# Designing a minibinder against pyridoxamine 5'-phosphate oxidase

The target is a pyridoxamine 5'-phosphate oxidase from Dermatophilaceae. Its binding site combines an exposed helix with neighboring strands and loops rich in charged side chains.

Target sequence: MSDSSVCLTDAQCWDLLASVEFGRLGYSRQGRVEVVPVNYVAQRLGVDEGRLLFRTAAGGKLMGACAGDVVFEVDEVGEERAWSVMVRGRARELGEREAREVEDLPLRPWFAGEKAHVVVIVPQEVSGRSFVLQRPWRRMKPAQVVPPRNPWG

Starting minibinder, 91 residues: GPPRTYREFFEAFRARRSSFRRVLASPEEEAEFFRVLGPRIAIRAAETASAEFLREYGKSPDDPPTEEGIRAFLRILRDFLLRLYEILPPR

This is the structural model for those sequences.
Amino acid sequence: MSDSSVCLTDAQCWDLLASVEFGRLGYSRQGRVEVVPVNYVAQRLGVDEGRLLFRTAAGGKLMGACAGDVVFEVDEVGEERAWSVMVRGRARELGEREAREVEDLPLRPWFAGEKAHVVVIVPQEVSGRSFVLQRPWRRMKPAQVVPPRNPWG
Amino acid sequence: GPPRTYREFFEAFRARRSSFRRVLASPEEEAEFFRVLGPRIAIRAAETASAEFLREYGKSPDDPPTEEGIRAFLRILRDFLLRLYEILPPR
Repeated sequence: MSDSSVCLTDAQCWDLLASVEFGRLGYSRQGRVEVVPVNYVAQRLGVDEGRLLFRTAAGGKLMGACAGDVVFEVDEVGEERAWSVMVRGRARELGEREAREVEDLPLRPWFAGEKAHVVVIVPQEVSGRSFVLQRPWRRMKPAQVVPPRNPWG
Repeated sequence: GPPRTYREFFEAFRARRSSFRRVLASPEEEAEFFRVLGPRIAIRAAETASAEFLREYGKSPDDPPTEEGIRAFLRILRDFLLRLYEILPPR
């Protein structure tokens, strides 16, 4: 017997984070919630541990995330399953030595022509779920153009 | 010509779907993995396994590949793909 959704373990969350290159960073700046797209790398530090890294320009909007708590979310919606992973933590800029230690990771530059800063998100909480998708509208013939009130047949 | 560095090997590996036959036991396993994961996730997984291999084994991307190094990379990648597969397949 299976549930329509399953809580993921921390190890599974990190496997998923390490399989994708794009996510959404949420942070607060002066009481305003911001959400921005980010190309990132998950760096594994253990079977159920890691951190997230991304590049940003000097003085860029994302440097404001380094002043407080952040949330990072990644998801994928496939044909029959979807998953979502959320990391809550704190962001900080890497120093020069630390940035050199990670330079071989596939960290893509966000802005051309400037020396990019490297930001790390240090996790405090990781959570995720996997979902079985039920898409009964995919079984409906095109002549059924009126959405049913309850399409779950 | 044959790759002279790990960087060249990894780039060539990711360039062809058929490279993944080296980590998948059968054509049926290959078809199922690509149906579930798709090429985008498979390629990123290979990038992740490459980085993990280099870090774990203390290698530079510019080092020449050895047979033992390539086998280690392939094992890391297979283990990773199997873990991803267990999260994703529908029941």

Initially, binder helix 5 lies against target Q12, D15, L16, A18 and S19, while binder helix 4 reaches target V20, E21, Y40, E76 and R108. Both chains have an arginine at position 44. All structures and effects on binding described here come from computation rather than measurement.

## 1. R44→L

With R44→L in helix 4, the design is less likely to bind, by the model. Binder R44 rests against target S19, V20 and E21 and hydrogen-bonds to the backbone of target V20 and Y40. The variant cannot be placed reliably, plausibly because a leucine side chain cannot donate those bonds. Arginine stays.

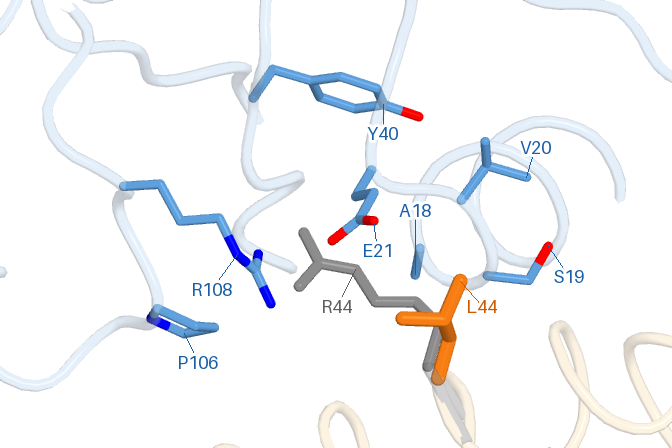
R44→L laid onto the earlier pose near target V20, E21 and Y40, with the old side chain gray, the new one orange and target residues blue. Only one of the repeated predictions is pictured each time, with dashes for its possible hydrogen bonds; the text follows the consensus of the predictions, so the two can differ.

## 2. R83→A + P90→A

The pair R83→A + P90→A lowers the predicted likelihood of binding and is dropped. Binder R83, in helix 5, forms a salt bridge with target D15, and P90, in the tail, touches target E80 and R81. Alanine removes the charge of one and the rigid ring of the other. The variant's pose is uncertain, and either loss could be responsible.

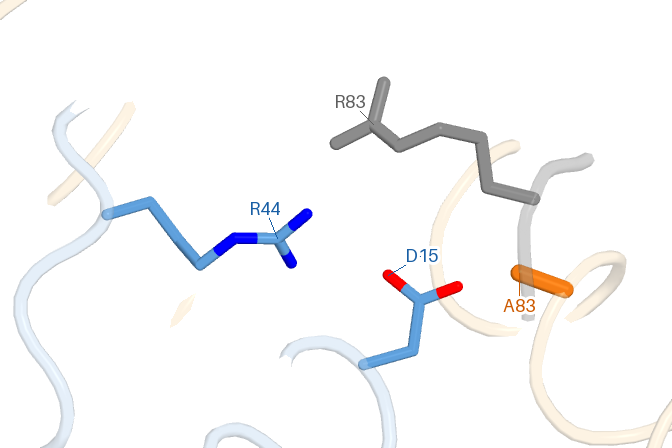
R83→A beside target D15 and R44.

## 3. R83→Y + P89→S

The model finds R83→Y + P89→S less likely to bind than the starting design, which is retained. Tyrosine cannot replace the salt bridge to target D15, while serine may loosen the tail, where binder P89 only grazes target R81. No dependable pose emerges, and the two effects cannot be separated.

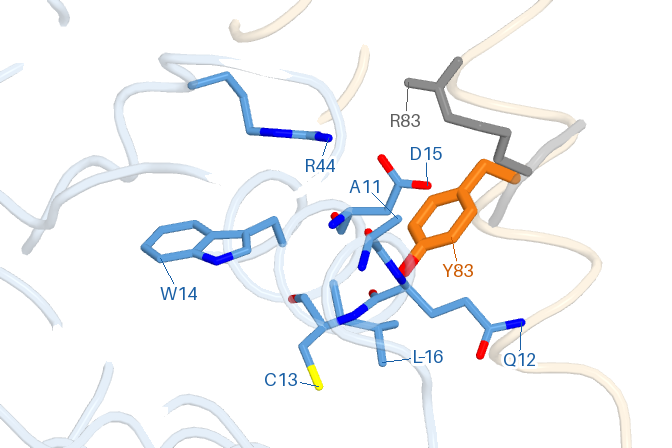
R83→Y laid onto the earlier pose, near target Q12, D15, L16 and R44.

## 4. E47→I + F80→M

Combining E47→I + F80→M makes binding less likely in the model, so neither is kept. Binder E47, in helix 4, pairs with target R108, and F80, in helix 5, lies against target D15 and A18. Losing either the negative charge or the flat aromatic surface could explain why this variant has no well-defined placement.

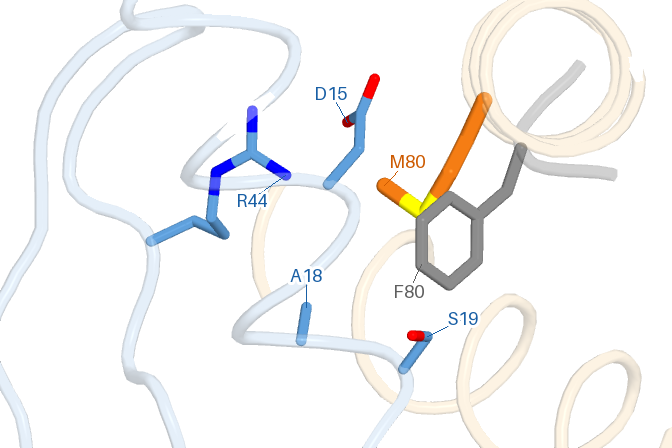
F80→M with target D15, A18, S19 and R44.

## 5. A51→V + R55→L

The helix 4 variant A51→V + R55→L is predicted to be less likely to bind and is set aside. Binder A51 just brushes target L105, as binder R55 does target R44. Such light contacts do not readily explain the result, and the variant gives no trustworthy pose to inspect.

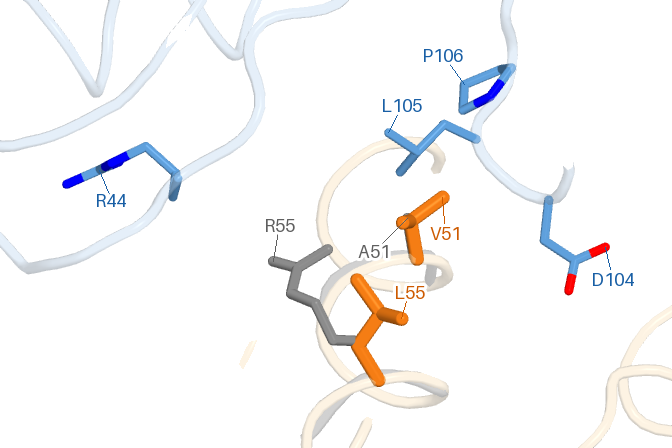
A51→V + R55→L laid onto the earlier pose, near target R44, D104, L105 and P106.

## 6. T48→Y

T48→Y leaves the design less likely to bind, according to the model. Binder T48, in helix 4, sits against target A18 and hydrogen-bonds to its backbone. A tyrosine ring may be too large for so close an approach, although its position is unresolved. Threonine is retained.

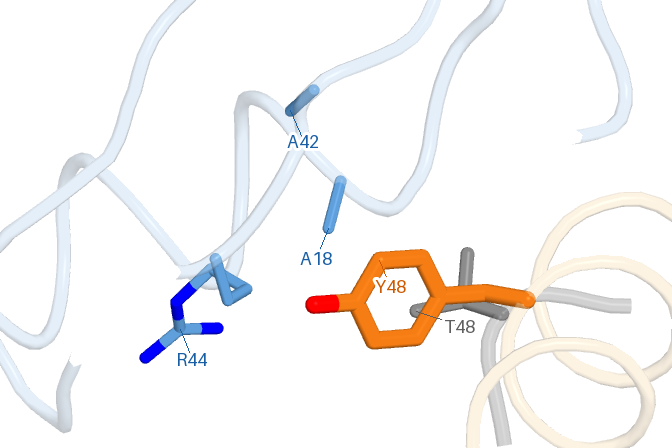
T48→Y near target A18, A42 and R44.

## 7. F80→M + I87→M

With F80→M + I87→M in helix 5, the computed likelihood of binding falls, and the starting design stands. Binder F80 covers target D15 and A18, while I87 contacts target Q12 and L16 and makes a backbone hydrogen bond to target R81. The variant lacks a reliable pose. Flexible methionines may fit less snugly, but neither mutation is tested alone.

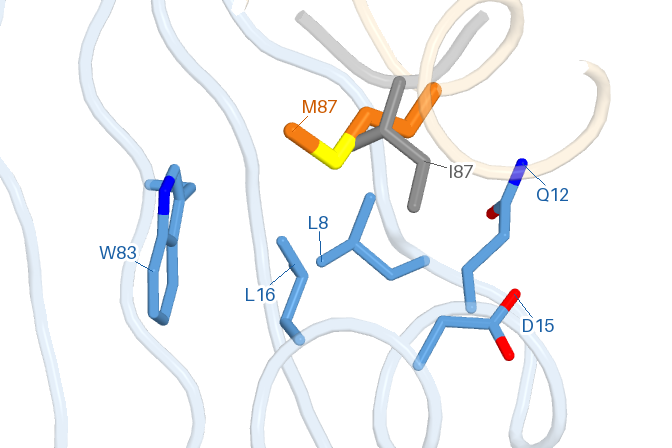
I87→M among target L8, Q12, D15, L16 and W83.

## 8. E11→R + A31→E

With E11→R + A31→E, the design is more likely to bind, by the model, and becomes the best design so far. Neither binder position 11, in helix 1, nor 31, in helix 3, touches the target consistently before or after. Contacts therefore do not explain the gain, and both mutations are carried forward without individual credit.

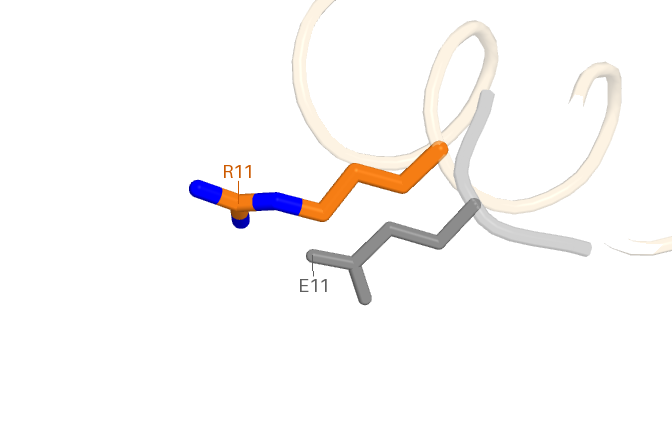
E11→R, with no target residue close enough to be drawn.

## 9. R83→K

R83→K is far less likely to bind than the best design so far, in the model's estimate, and is discarded. Binder R83 both lies against target D15 and pairs with its charge. Lysine remains positive, yet yields no convincing pose. This suggests that charge alone is insufficient: arginine's flat guanidinium group offers reach and hydrogen-bond geometry that lysine, alanine and tyrosine do not reproduce.

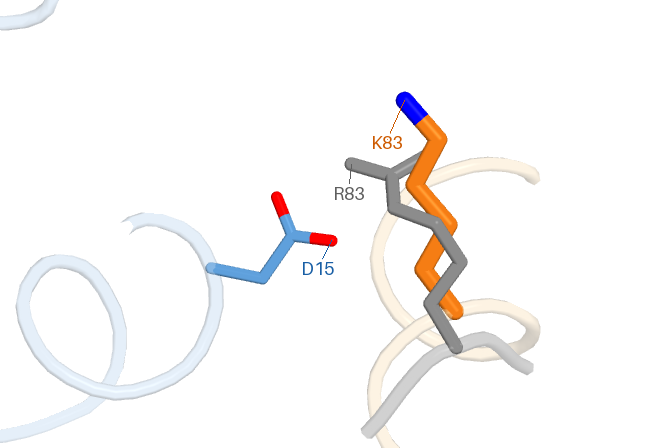
R83→K beside target D15.

## 10. I41→R

I41→R in helix 4 makes the design far more likely to bind, by the model, and is kept. Isoleucine scarcely reaches target S19. Arginine presses against that serine, hydrogen-bonds to it and forms a salt bridge with target E76, so a long, positive side chain appears to suit this polar patch.

Elsewhere, binder E52 gains a salt bridge with target R44 and binder R55 meets target L45, while binder L84 loses contact with target L16.

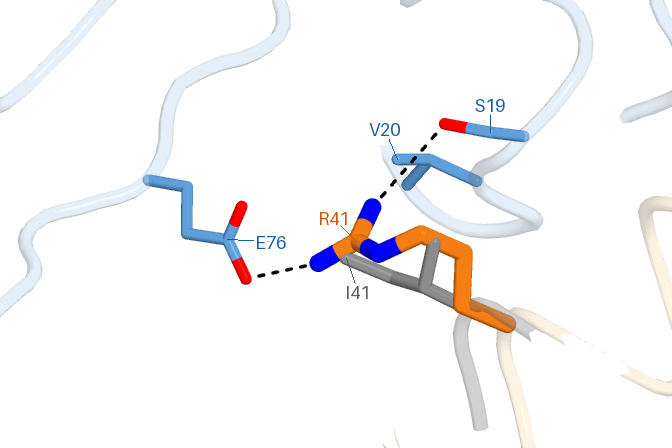
I41→R with target S19, V20 and E76.

## 11. E52→R

The charge reversal E52→R reduces the modelled likelihood of binding and is not adopted. Binder position 52, in helix 4, still touches target R44, but the salt bridge gives way to neighboring positive charges, which probably repel. Binder T48 also loses its packing against target A18. New contacts, from binder R17 and F34 to target W152 and from binder P39 to target P151, evidently do not compensate.

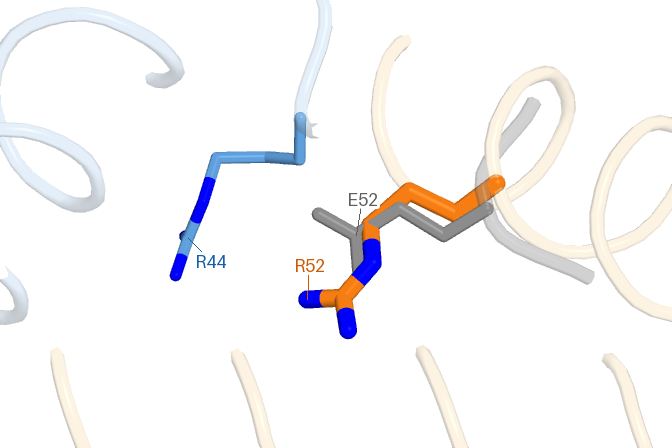
E52→R beside target R44.

## 12. P89→K

The model rates P89→K more likely to bind, so it joins the best design so far. By this stage binder P89, in the tail, rests on target R81, which lysine only skims. Binder L84 regains target L16, but binder T48 and R55 stop packing against target A18 and L45, respectively, and binder E52 loses its salt bridge to target R44.

Removing proline might let the end of helix 5 settle differently, though these mixed changes give no clear explanation. The gain does suggest that the salt bridge from binder E52 is dispensable.

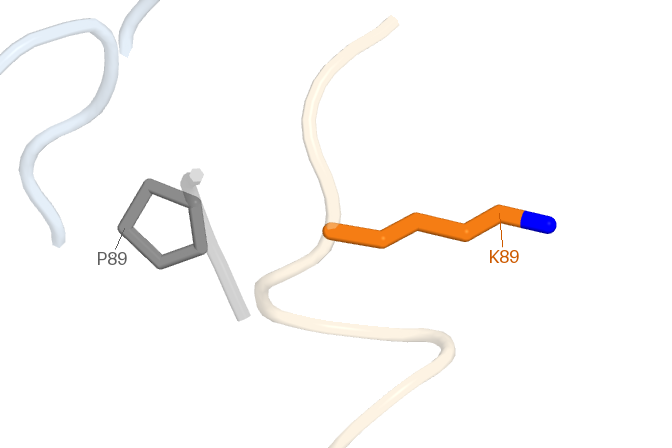
P89→K, with the old binder laid onto the new pose and no target residue close enough to be drawn.

## 13. I87→L

I87→L is about as likely to bind as the best design so far, by the model, so isoleucine stays. Both side chains contact target Q12 and L16 from helix 5. Binder T48 and R55 recover their packing against target A18 and L45, while binder L84 loses target L16. The position seems to accept either branched hydrophobic shape.

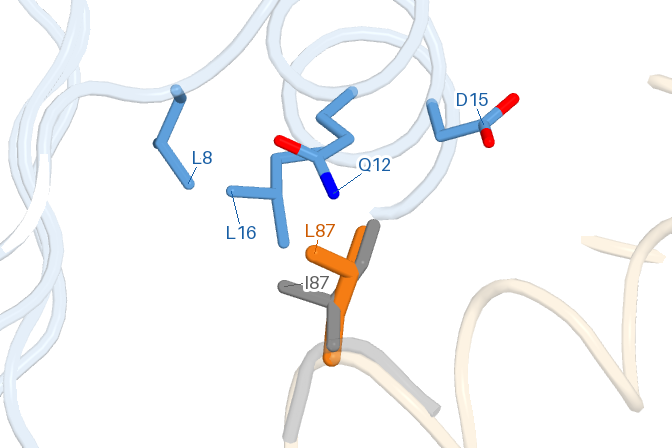
I87→L among target L8, Q12, D15 and L16.

## 14. A15→E + R91→Y

A15→E + R91→Y leaves the predicted likelihood of binding essentially unchanged, and neither is carried forward. Binder position 15, in helix 1, has no lasting target contact in either form. At the binder's terminus, tyrosine keeps arginine's contact with target V132 and adds target R81. An extra contact need not improve a design.

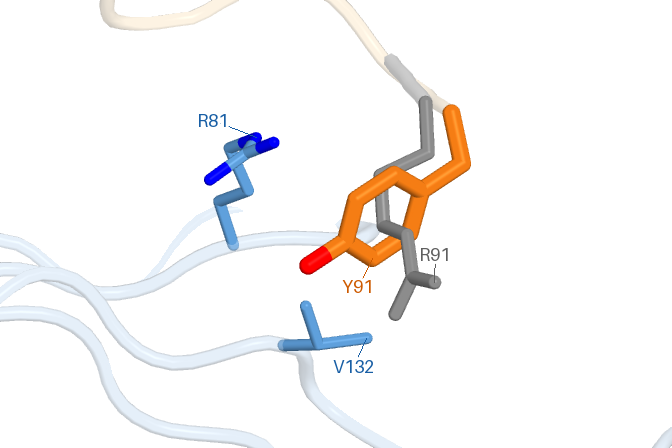
R91→Y with target R81 and V132.

## 15. R41→I

The reversion R41→I is far less likely to bind, by the model, and is rejected. Isoleucine gives up the hydrogen bond to target S19 and the salt bridge with target E76, leaving only a glancing touch on the serine. This mirrors variant 10 and supports the inference that those polar interactions matter.

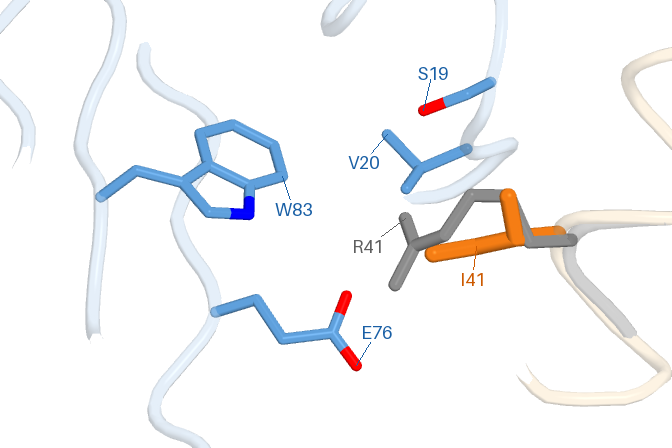
R41→I near target S19, V20, E76 and W83.

## The final design and what this target wants

The overall best is variant 12, carrying E11→R + A31→E + I41→R + P89→K. By the model, it is far more likely to bind than the starting design, and its interface is predicted with confidence.

Final sequence: GPPRTYREFFRAFRARRSSFRRVLASPEEEEEFFRVLGPRRAIRAAETASAEFLREYGKSPDDPPTEEGIRAFLRILRDFLLRLYEILKPR

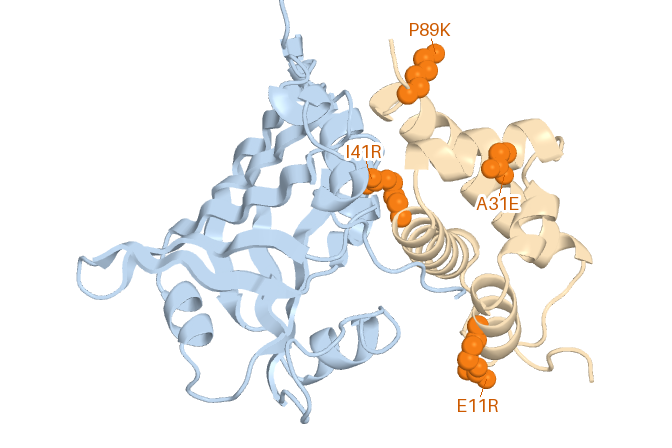
The final complex, with the target pale blue, the binder pale orange and side chains that differ from the start as orange spheres.

The predictions favor a polar, charged face on binder helix 4. The clearest preference is arginine at 41, reaching target S19 and E76. Arginine at binder 44 pairs with target E21 and hydrogen-bonds to the backbone of target Y40, while a compact threonine at 48 bonds to the backbone of target A18. Binder R40 and E47 add salt bridges to target E21 and R108, respectively, though neither is tested alone.

On helix 5, the predictions favor arginine at 83 against target D15, surrounded by hydrophobic binder residues F80, L84, I87 and L88 along the target helix. Leucine serves about equally well at 87, and lysine is preferred to proline at 89 in the tail.

The binder choices to avoid, by the model, are isoleucine at 41, leucine at 44, bulky tyrosine at 48, arginine at 52 facing target R44, and even the seemingly conservative lysine at 83.